# Fitting an antibody to the surface of MJ1081

The site on UPF0047 protein MJ1081 from Methanocaldococcus jannaschii poses a problem of mixed chemistry. Prolines, aliphatic side chains and a tryptophan share the surface with charged residues and exposed backbone. A binder, here an antibody Fv, has to cover the nonpolar parts while finding partners for the polar groups it takes away from water. All structures and changes in binding described here are computational predictions, not experimental observations.

Target sequence: MLVIKMLFKYQIKTNKREELVDITPYIISAISESKVKDGIAVIYVPHTTAGITINENADPSVKHDIINFLSHLIPKNWNFTHLEGNSDAHIKSSLVGCSQTIIIKDGKPLLGTWQGIFFAEFDGPRRREFYVKIIGDK

Starting Fv: VH: QVQLVQSGAEVKKPGASVKVSCKASGYTFTFYKMHWVRQAPGQGLEWMGYIYPFYGAAKYNEKFRGKATMTSDTSASTAYMELSSLRSDDTAVYYCARLYTNFDEDSYWGQGTTVTVSS VL: DIVMTQSPSTLSASVGDRVTITCKASQDIDDYLAWYQQKPGKAPKLLISDADTLQSGVPSRFSGSGSGTEFTLTISSLQPDDFATYFCQQNFSLPFTFGQGTKLEIK

A model of the two together, with the target as the first chain:
């Protein structure tokens, strides 16, 4: 059985301390460039203060509610001991997680209507990276 | 260079329908929502909704639900908006646009399509 | 729906003047506010995104400020090319909504 591996690296610039950035077009592009018709894609964020999540990309109020409520639940100013003062970002990163796996079907990400793939920034603005690793079926 | 080219002006009678087209070039059509915005004579701008070609699905401003139908043809890189049961107060310029988001760094607008509904 | 209210509706000014246009949102929209310029017979042109970010190719005499519910567009020294209608627009939630517009006229 032959497994075809493709690894794509992308850079983005985040503009707020906390935000969700719709990166779905990057995943679509990576799948297209890989020529894989059926398989999986792993989206991975190699940062301890950022994450990756799949949620609604139709009404921007949804992503605003997610960010605002996480900020309410885990405030920047609490009795944390980390000297850089960004423990809230590390906690949010741990809760959201640093990776997502999606199914590739017919050369496209298998997403339900309005499912978008978001890069979650918790300690920006920054220049950030993420990877897309594609593994095709035989 | 992103370019949005709309179909020409239309004159219609009340009760008719009209279908406005918006042909996109210079970018990957399925990556971006295509919005429709109207401007009645001497008035401001009003967001009508969008079609997202990747999903083949639309979101509507509730004011235009049942009046407007937004579709796309990905093989032609073209978005469409159909207005039904036209009335004189549907007289306006209709724009297609890619609106600013944090993925988009700018906005891009079609030239506008004038729809005139006269009895 | 988030209501966007601009003031003034019409503004008369001379070349060289400093002008300020305000936009008020009916609820907190953070900085999800854009400013557009529109000349007669033309599509709107984006000037400022995210309340204060100047778009590429827009002259530095344009600036934006504000967050939450109150926003301003300022032209520091008015030029002949600046006589137009200006709109604010929120992109915080659907439906997107525009202010009613401010017509900037030659005094």
């Amino acid at each position: 059985m032959l497994v075809i591996k493709m690894l794509f690296k992308y850079q983005i610039k985040t503009n707020k301390r906390e935000e969700l950035v719709d990166i779905t077009p990057y995943i679509i592009s990576a799948i297209s460039e890989s020529k894989v018709k059926d398989g999986i894609a792993v989206i991975y964020v190699p940062h301890t203060t950022a994450g990756i999540t799949i949620n609604e990309n139709a009404d921007p109020s949804v992503k605003h509610d997610i960010i605002n409520f996480l900020s309410h639940l885990i405030p920047k100013n609490w009795n944390f001991t980390h000297l850089e003062g960004n423990s809230d970002a590390h906690i949010k990163s741990s809760l959201v997680g640093c990776s997502q796996t999606i199914i590739i079907k017919d050369g496209k990400p298998l997403l339900g209507t309005w499912q978008g793939i978001f890069f979650a920034e918790f300690d920006g603005p920054r220049r950030r990276e993420f990877y897309v690793k594609i593994i095709g079926d035989k | 260079q992103v370019q949005l080219v709309q179909s020409g002006a239309e004159v219609k009678k009340p009760g008719a329908s009209v279908k406005v087209s918006c042909k996109a070039s210079g970018y990957t059509f399925t990556f971006y929502k295509m919005h429709w915005v109207r401007q009645a004579p001497g008035q401001g701008l009003e967001w009508m909704g969008y079609i997202y070609p990747f999903y083949g699905a639309a979101k509507y401003n509730e004011k235009f639900r049942g009046k407007a139908t937004m579709t796309s043809d990905t093989s032609a890189s073209t978005a469409y908006m159909e207005l039904s049961s036209l009335r004189s107060d549907d007289t306006a310029v209709y724009y297609c646009a890619r609106l600013y988001t944090n993925f988009d760094e700018d906005s891009y607008w079609g030239q506008g399509t004038t729809v005139t509904v006269s009895s | 729906d988030i209501v966007m209210t601009q003031s003034p509706s019409t503004l008369s000014a001379s070349v060289g003047d400093r002008v300020t246009i305000t936009c008020k949102a009916s609820q907190d929209i953070d900085d999800y506010l854009a400013w557009y310029q529109q000349k007669p017979g033309k599509a709107p042109k984006l000037l400022i995104s995210d309340a204060d970010t100047l778009q590429s190719g827009v002259p530095s005499r344009f600036s934006g400020s504000g967050s939450g519910t109150e926003f301003t567009l300022t032209i520091s020294s008015l030029q002949p090319d600046d006589f137009a209608t200006y709109f604010c627009q929120q992109n915080f939630s659907l439906p997107f909504t525009f202010g009613q517009g401010t017509k900037l006229e030659i005094k």

The prefixes H: and L: mark the antibody's heavy and light chains, and residues without a prefix belong to the target. Numbering is sequential along each chain. Each mutant is built on, and compared with, the best design so far, called the baseline.

## L:S93R

With the starting design as the baseline, L:S93R leaves predicted affinity about where it was. The serine, in CDR-L3, rests against S61, and arginine does the same without finding a partner for its charge. Elsewhere, H:F54 loses contact with L111. The longer side chain appears to add little, and serine stays.

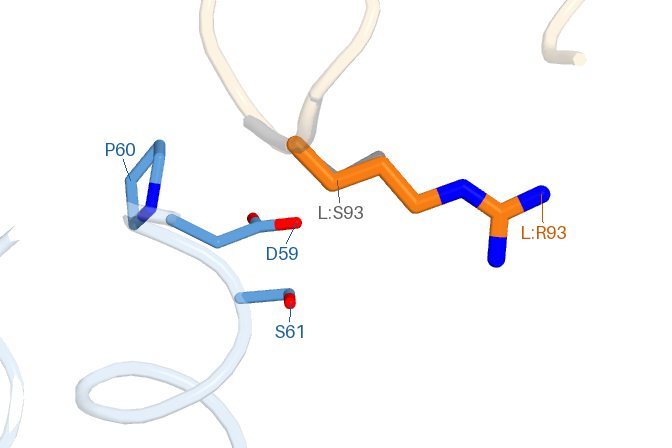
L:S93R beside D59, P60 and S61, with the old side chain in gray, the new one in orange and target residues in blue. In every panel, a dashed line is a polar contact in that particular model; a bond that most other predictions lack is treated as absent in the text.

## H:A58M

The computed verdict on H:A58M is sharply reduced binding. This CDR-H2 position only grazes W114, whether as alanine or methionine. The differences lie around it: H:F54 trades P109 and L111 for K108, and H:Y55 loses its hydrogen bond to N57. Methionine probably unsettles the loop, at a cost that a new salt bridge from L:D50 to K16 does not repay. Alanine is retained.

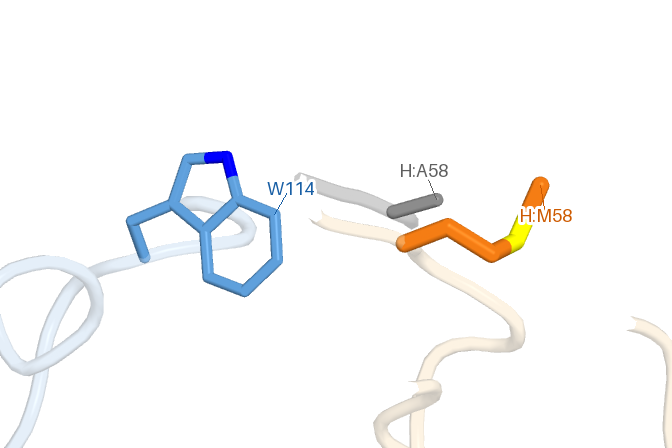
H:A58M beside target residue W114.

## H:F31W

Introduced into CDR-H1, H:F31W is a predicted setback for binding. Phenylalanine lies across P25, I28 and S29 on a target helix. Tryptophan keeps P25 and S29 but loses I28, while H:N102 in CDR-H3 gives up a hydrogen bond to E19. The indole may be too bulky to settle against this helix, and the mutation is dropped.

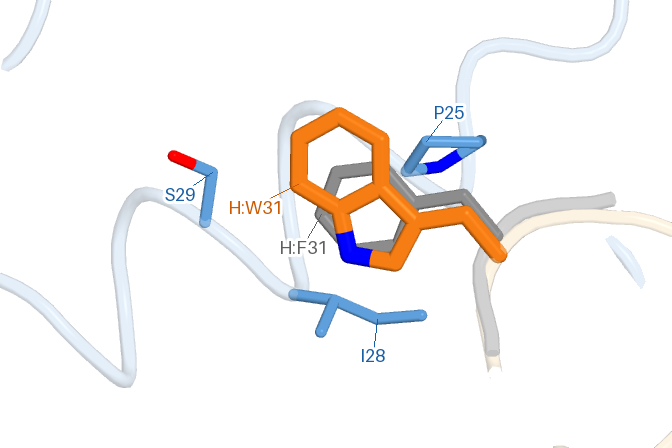
H:F31W with P25, I28 and S29 of the target.

## L:F92Y

Modelled binding after L:F92Y is slightly better than that of the baseline. Both residues stack against H64 and use their backbone to form hydrogen bonds with H64 and the backbone of S61. The added hydroxyl makes no new bond, so the contacts do not explain the small gain. This CDR-L3 mutant becomes the baseline.

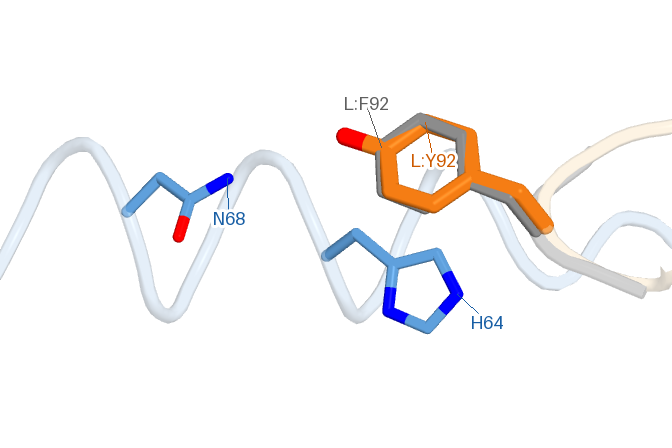
L:F92Y near H64 and N68.

## L:S93H

Relative to the new baseline, L:S93H lowers predicted affinity. Histidine touches S61 just as serine does, but CDR-H3 rearranges: H:F103 leaves P25 and Y26 for V21 and D22, and H:N102 gains a hydrogen bond to K63. The penalty may come from that shift, since the local contacts offer no reason for it. Serine again stays.

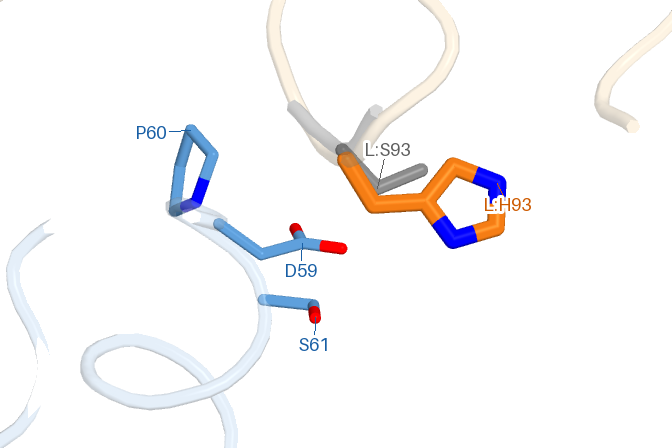
L:S93H alongside D59, P60 and S61.

## L:Y92H

The verdict on L:Y92H is essentially unchanged binding in the model. Histidine preserves both backbone hydrogen bonds and the packing against H64. Meanwhile L:S93 loses contact with S61, and H:N102 bonds to K63. The smaller ring seems adequate in this setting, but it brings no advantage, and the baseline keeps tyrosine.

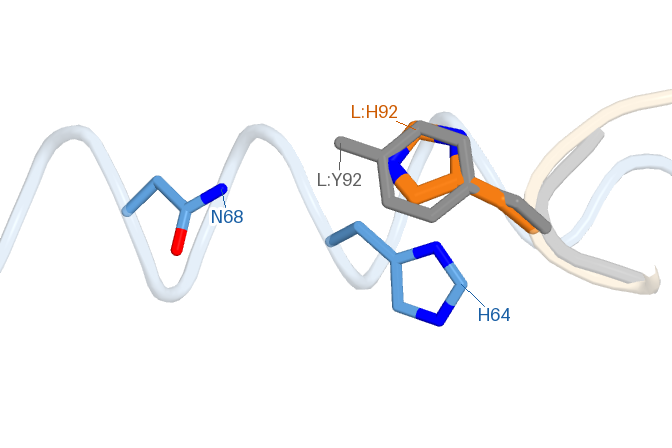
L:Y92H near H64 and N68.

## L:D31E

In CDR-L1, L:D31E is expected to be a setback for binding. Aspartate forms a salt bridge with K16, which glutamate keeps while also lying against the lysine. Hydrogen bonds appear from H:N102 to K63 and from L:D30 to N68. These added contacts do not account for the loss, although ordering a longer, more flexible side chain may carry a cost. The mutation is not kept.

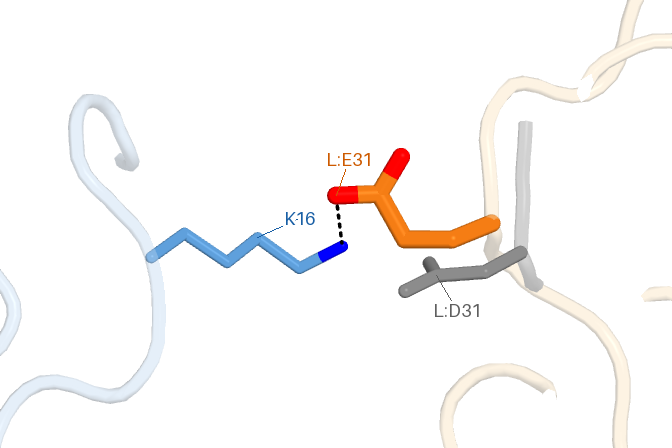
L:D31E next to K16.

## H:Y55S + L:D30Y + L:Y32R

Predicted binding after H:Y55S + L:D30Y + L:Y32R is worse than that of the baseline. H:Y55, in CDR-H2, packs against N57, T113 and W114 and forms hydrogen bonds with N57 and the backbone of Q115. Serine retains only a faint contact with T113, and H:Y52 also loses W114.

In CDR-L1, L:Y30 settles against N68, which aspartate hardly reached. L:R32 keeps the tyrosine's contacts with K16 and H64 but places a positive charge near the lysine. The backbone bond from L:Y92 to H64 also disappears. Lost aromatic packing and charge repulsion are both plausible causes, though this mutant cannot separate them. None of the three is carried forward.

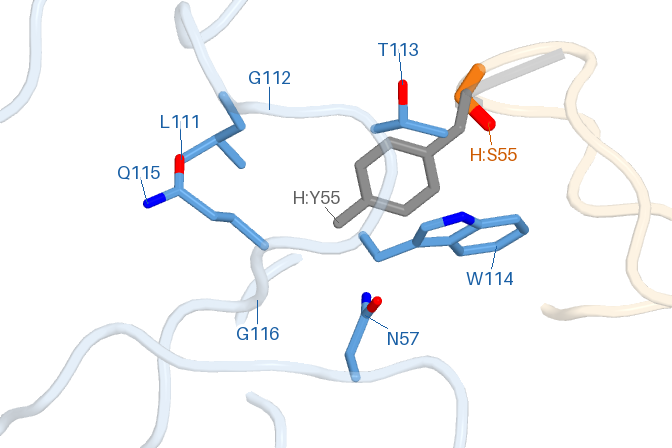
H:Y55S with N57 and the target segment from L111 to G116.

## H:Y55I + H:A58M + H:N102T

Against the same baseline, H:Y55I + H:A58M + H:N102T greatly lowers computed affinity. H:I55 touches only T113 and makes neither of the tyrosine's hydrogen bonds, while H:M58 again just brushes W114. H:T102 replaces a marginal contact with E19 by side-chain and backbone hydrogen bonds to K63, and H:F103 moves from P25 and Y26 to D22, N57 and A58. Because H:A58M is very damaging alone, the loss cannot be assigned to either of its companions. The baseline stands.

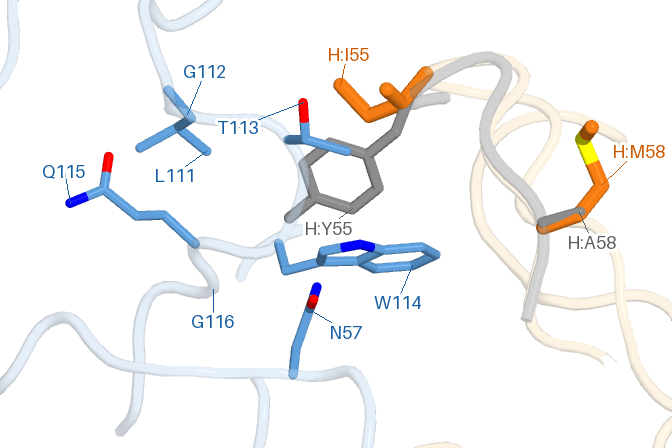
H:Y55I and H:A58M with N57 and residues L111 to G116.

## H:Y55F + L:D30Q + L:L94Y

The predicted verdict on H:Y55F + L:D30Q + L:L94Y is much weaker binding. H:F55 lies along L111 to W114 but, lacking the hydroxyl, bonds to neither N57 nor Q115. L:Q30 turns a slight contact with N68 into a hydrogen bond.

In CDR-L3, L:Y94 keeps leucine's packing against D59 and P60 and its backbone bond to D59. It also reaches the target's A58 and bonds to its backbone, while H:Y50 loses its own bond there and H:K59 loses A58 and W114. The larger residue may be displacing heavy-chain contacts, but its effect cannot be told apart from that of the missing hydroxyl. The set is discarded.

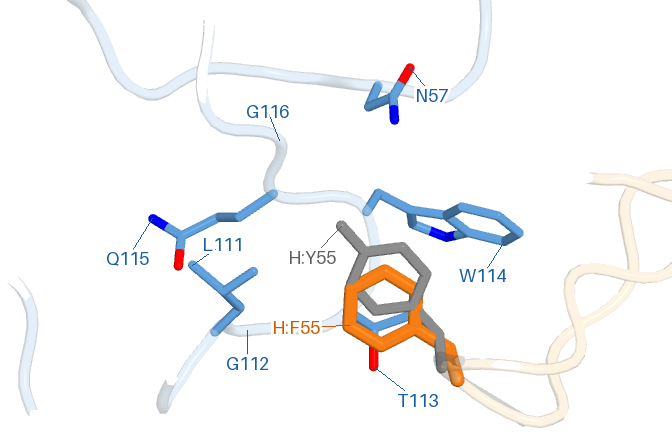
H:Y55F beside N57 and the stretch from L111 to G116.

## L:Y32S

Introduced alone, L:Y32S is a setback for modelled binding. The tyrosine ring spans K16 and H64, both of which serine scarcely reaches. L:D30 gains a salt bridge to K16, but H:Y55 loses N57 and H:F54 exchanges P109 for K108. The position appears to need enough side chain to reach the target, and tyrosine is retained.

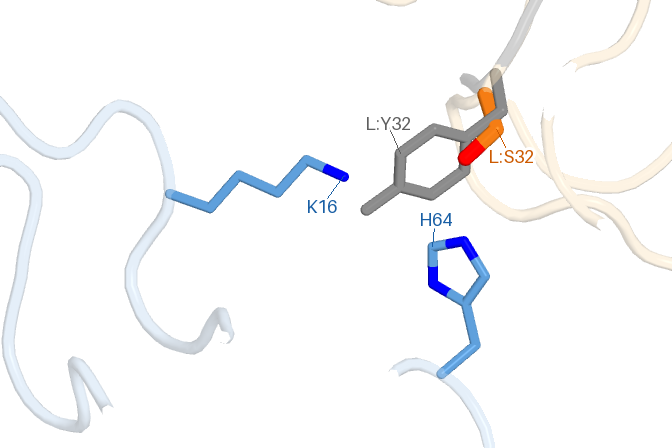
L:Y32S with K16 and H64.

## H:F31A

Binding after H:F31A is predicted to be better than that of the baseline. Alanine gives up S29 yet still touches P25 and I28, and the neighbouring H:Y32 now meets P25. Further away, H:Y55 shifts its packing from N57 to G112, and H:F103 loses Y26. Taken with the tryptophan result, this suggests that a small side chain lets CDR-H1 sit more comfortably against the helix. H:F31A joins L:F92Y in the baseline.

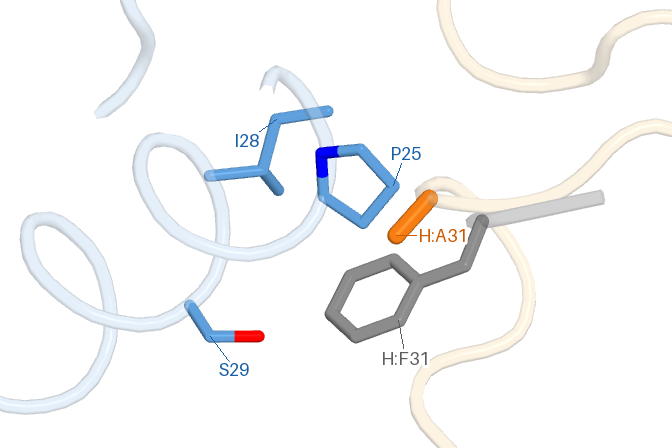
H:F31A facing P25, I28 and S29.

## H:T30I + L:D31Y + L:Y32R

On this baseline, H:T30I + L:D31Y + L:Y32R raises predicted affinity. In CDR-H1, H:I30 makes a nonpolar contact with I28, which threonine only skimmed. L:Y31 replaces the salt bridge to K16 with packing, as an aromatic ring can against lysine's methylene groups. L:R32 lets go of K16 but stays against H64 and adds a hydrogen bond to it. H:N102 also gains a bond to the backbone of K13.

Unlike in the earlier mutant containing L:Y32R, the arginine's charge is not close to K16, so its value may depend on its neighbours. No single mutation can be credited, and all three enter the baseline.

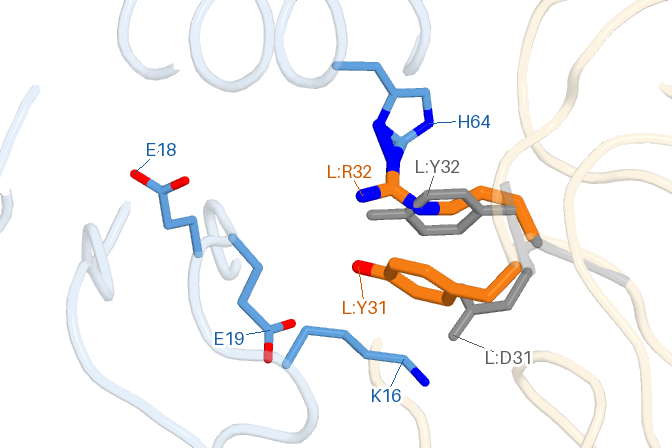
L:Y32R and L:D31Y with K16, E18, E19 and H64.

## L:Y92H in the presence of L:R32

The computed verdict on L:Y92H is now reduced binding. Histidine again preserves the backbone bonds to S61 and H64 and the packing against H64. Elsewhere, H:A31 loses I28, H:N102 moves its bond from the backbone of K13 to that of D22, and H:F103 gains E19. The local contacts do not explain the loss, but the comparison suggests that a mutation tolerated in one background can be costly in another. Tyrosine stays.

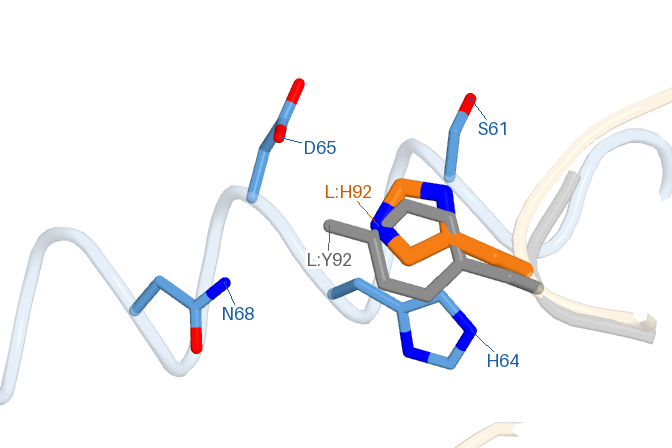
L:Y92H among S61, H64, D65 and N68.

## The resulting design and what the site favors

The best design is H:T30I + H:F31A + L:D31Y + L:Y32R + L:F92Y. It is predicted to bind far better than the starting Fv, and its interface is modelled with confidence.

Final Fv: VH: QVQLVQSGAEVKKPGASVKVSCKASGYTFIAYKMHWVRQAPGQGLEWMGYIYPFYGAAKYNEKFRGKATMTSDTSASTAYMELSSLRSDDTAVYYCARLYTNFDEDSYWGQGTTVTVSS VL: DIVMTQSPSTLSASVGDRVTITCKASQDIDYRLAWYQQKPGKAPKLLISDADTLQSGVPSRFSGSGSGTEFTLTISSLQPDDFATYFCQQNYSLPFTFGQGTKLEIK

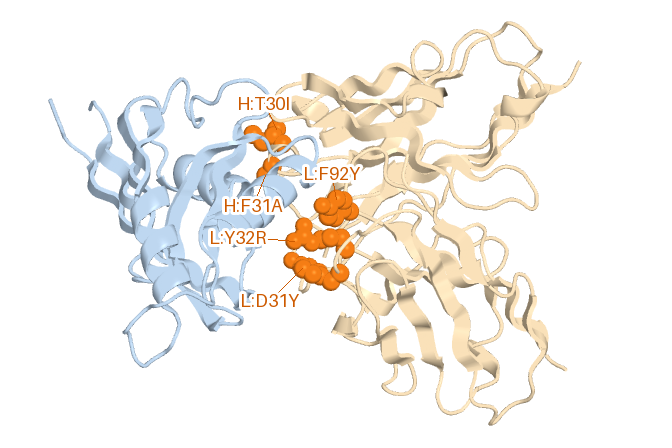
The whole final complex, with the target in pale blue, the binder in pale orange and side chains that differ from the start as orange spheres.

At the helix bearing P25 and I28, the predictions favor close nonpolar fit over bulk. They prefer alanine to a large ring at H:31, with H:Y32 beside it and, as part of a combination, isoleucine at H:30.

Around W114 they favor leaving CDR-H2 intact, with the rings of H:Y50, H:Y52, H:F54 and H:Y55 covering the target loop and the hydroxyls of H:Y50 and H:Y55 available to its backbone. Every replacement of H:Y55 fares worse, though always in company with other mutations. Methionine at H:58 is best avoided, even though that position hardly meets the target.

Across K16 and H64, the predictions favor large side chains, with L:Y31 and L:R32 together in the best design, and disfavor glutamate at L:31 or serine at L:32. Along D59 to H64, CDR-L3 supplies backbone hydrogen bonds and packing, and the preferred version has tyrosine at L:92, no histidine at L:93, and the original L:L94 and L:F96. Extra polar contacts are a poor guide on their own: the bond from H:102 to K63 recurs, but never in a mutant predicted to bind better.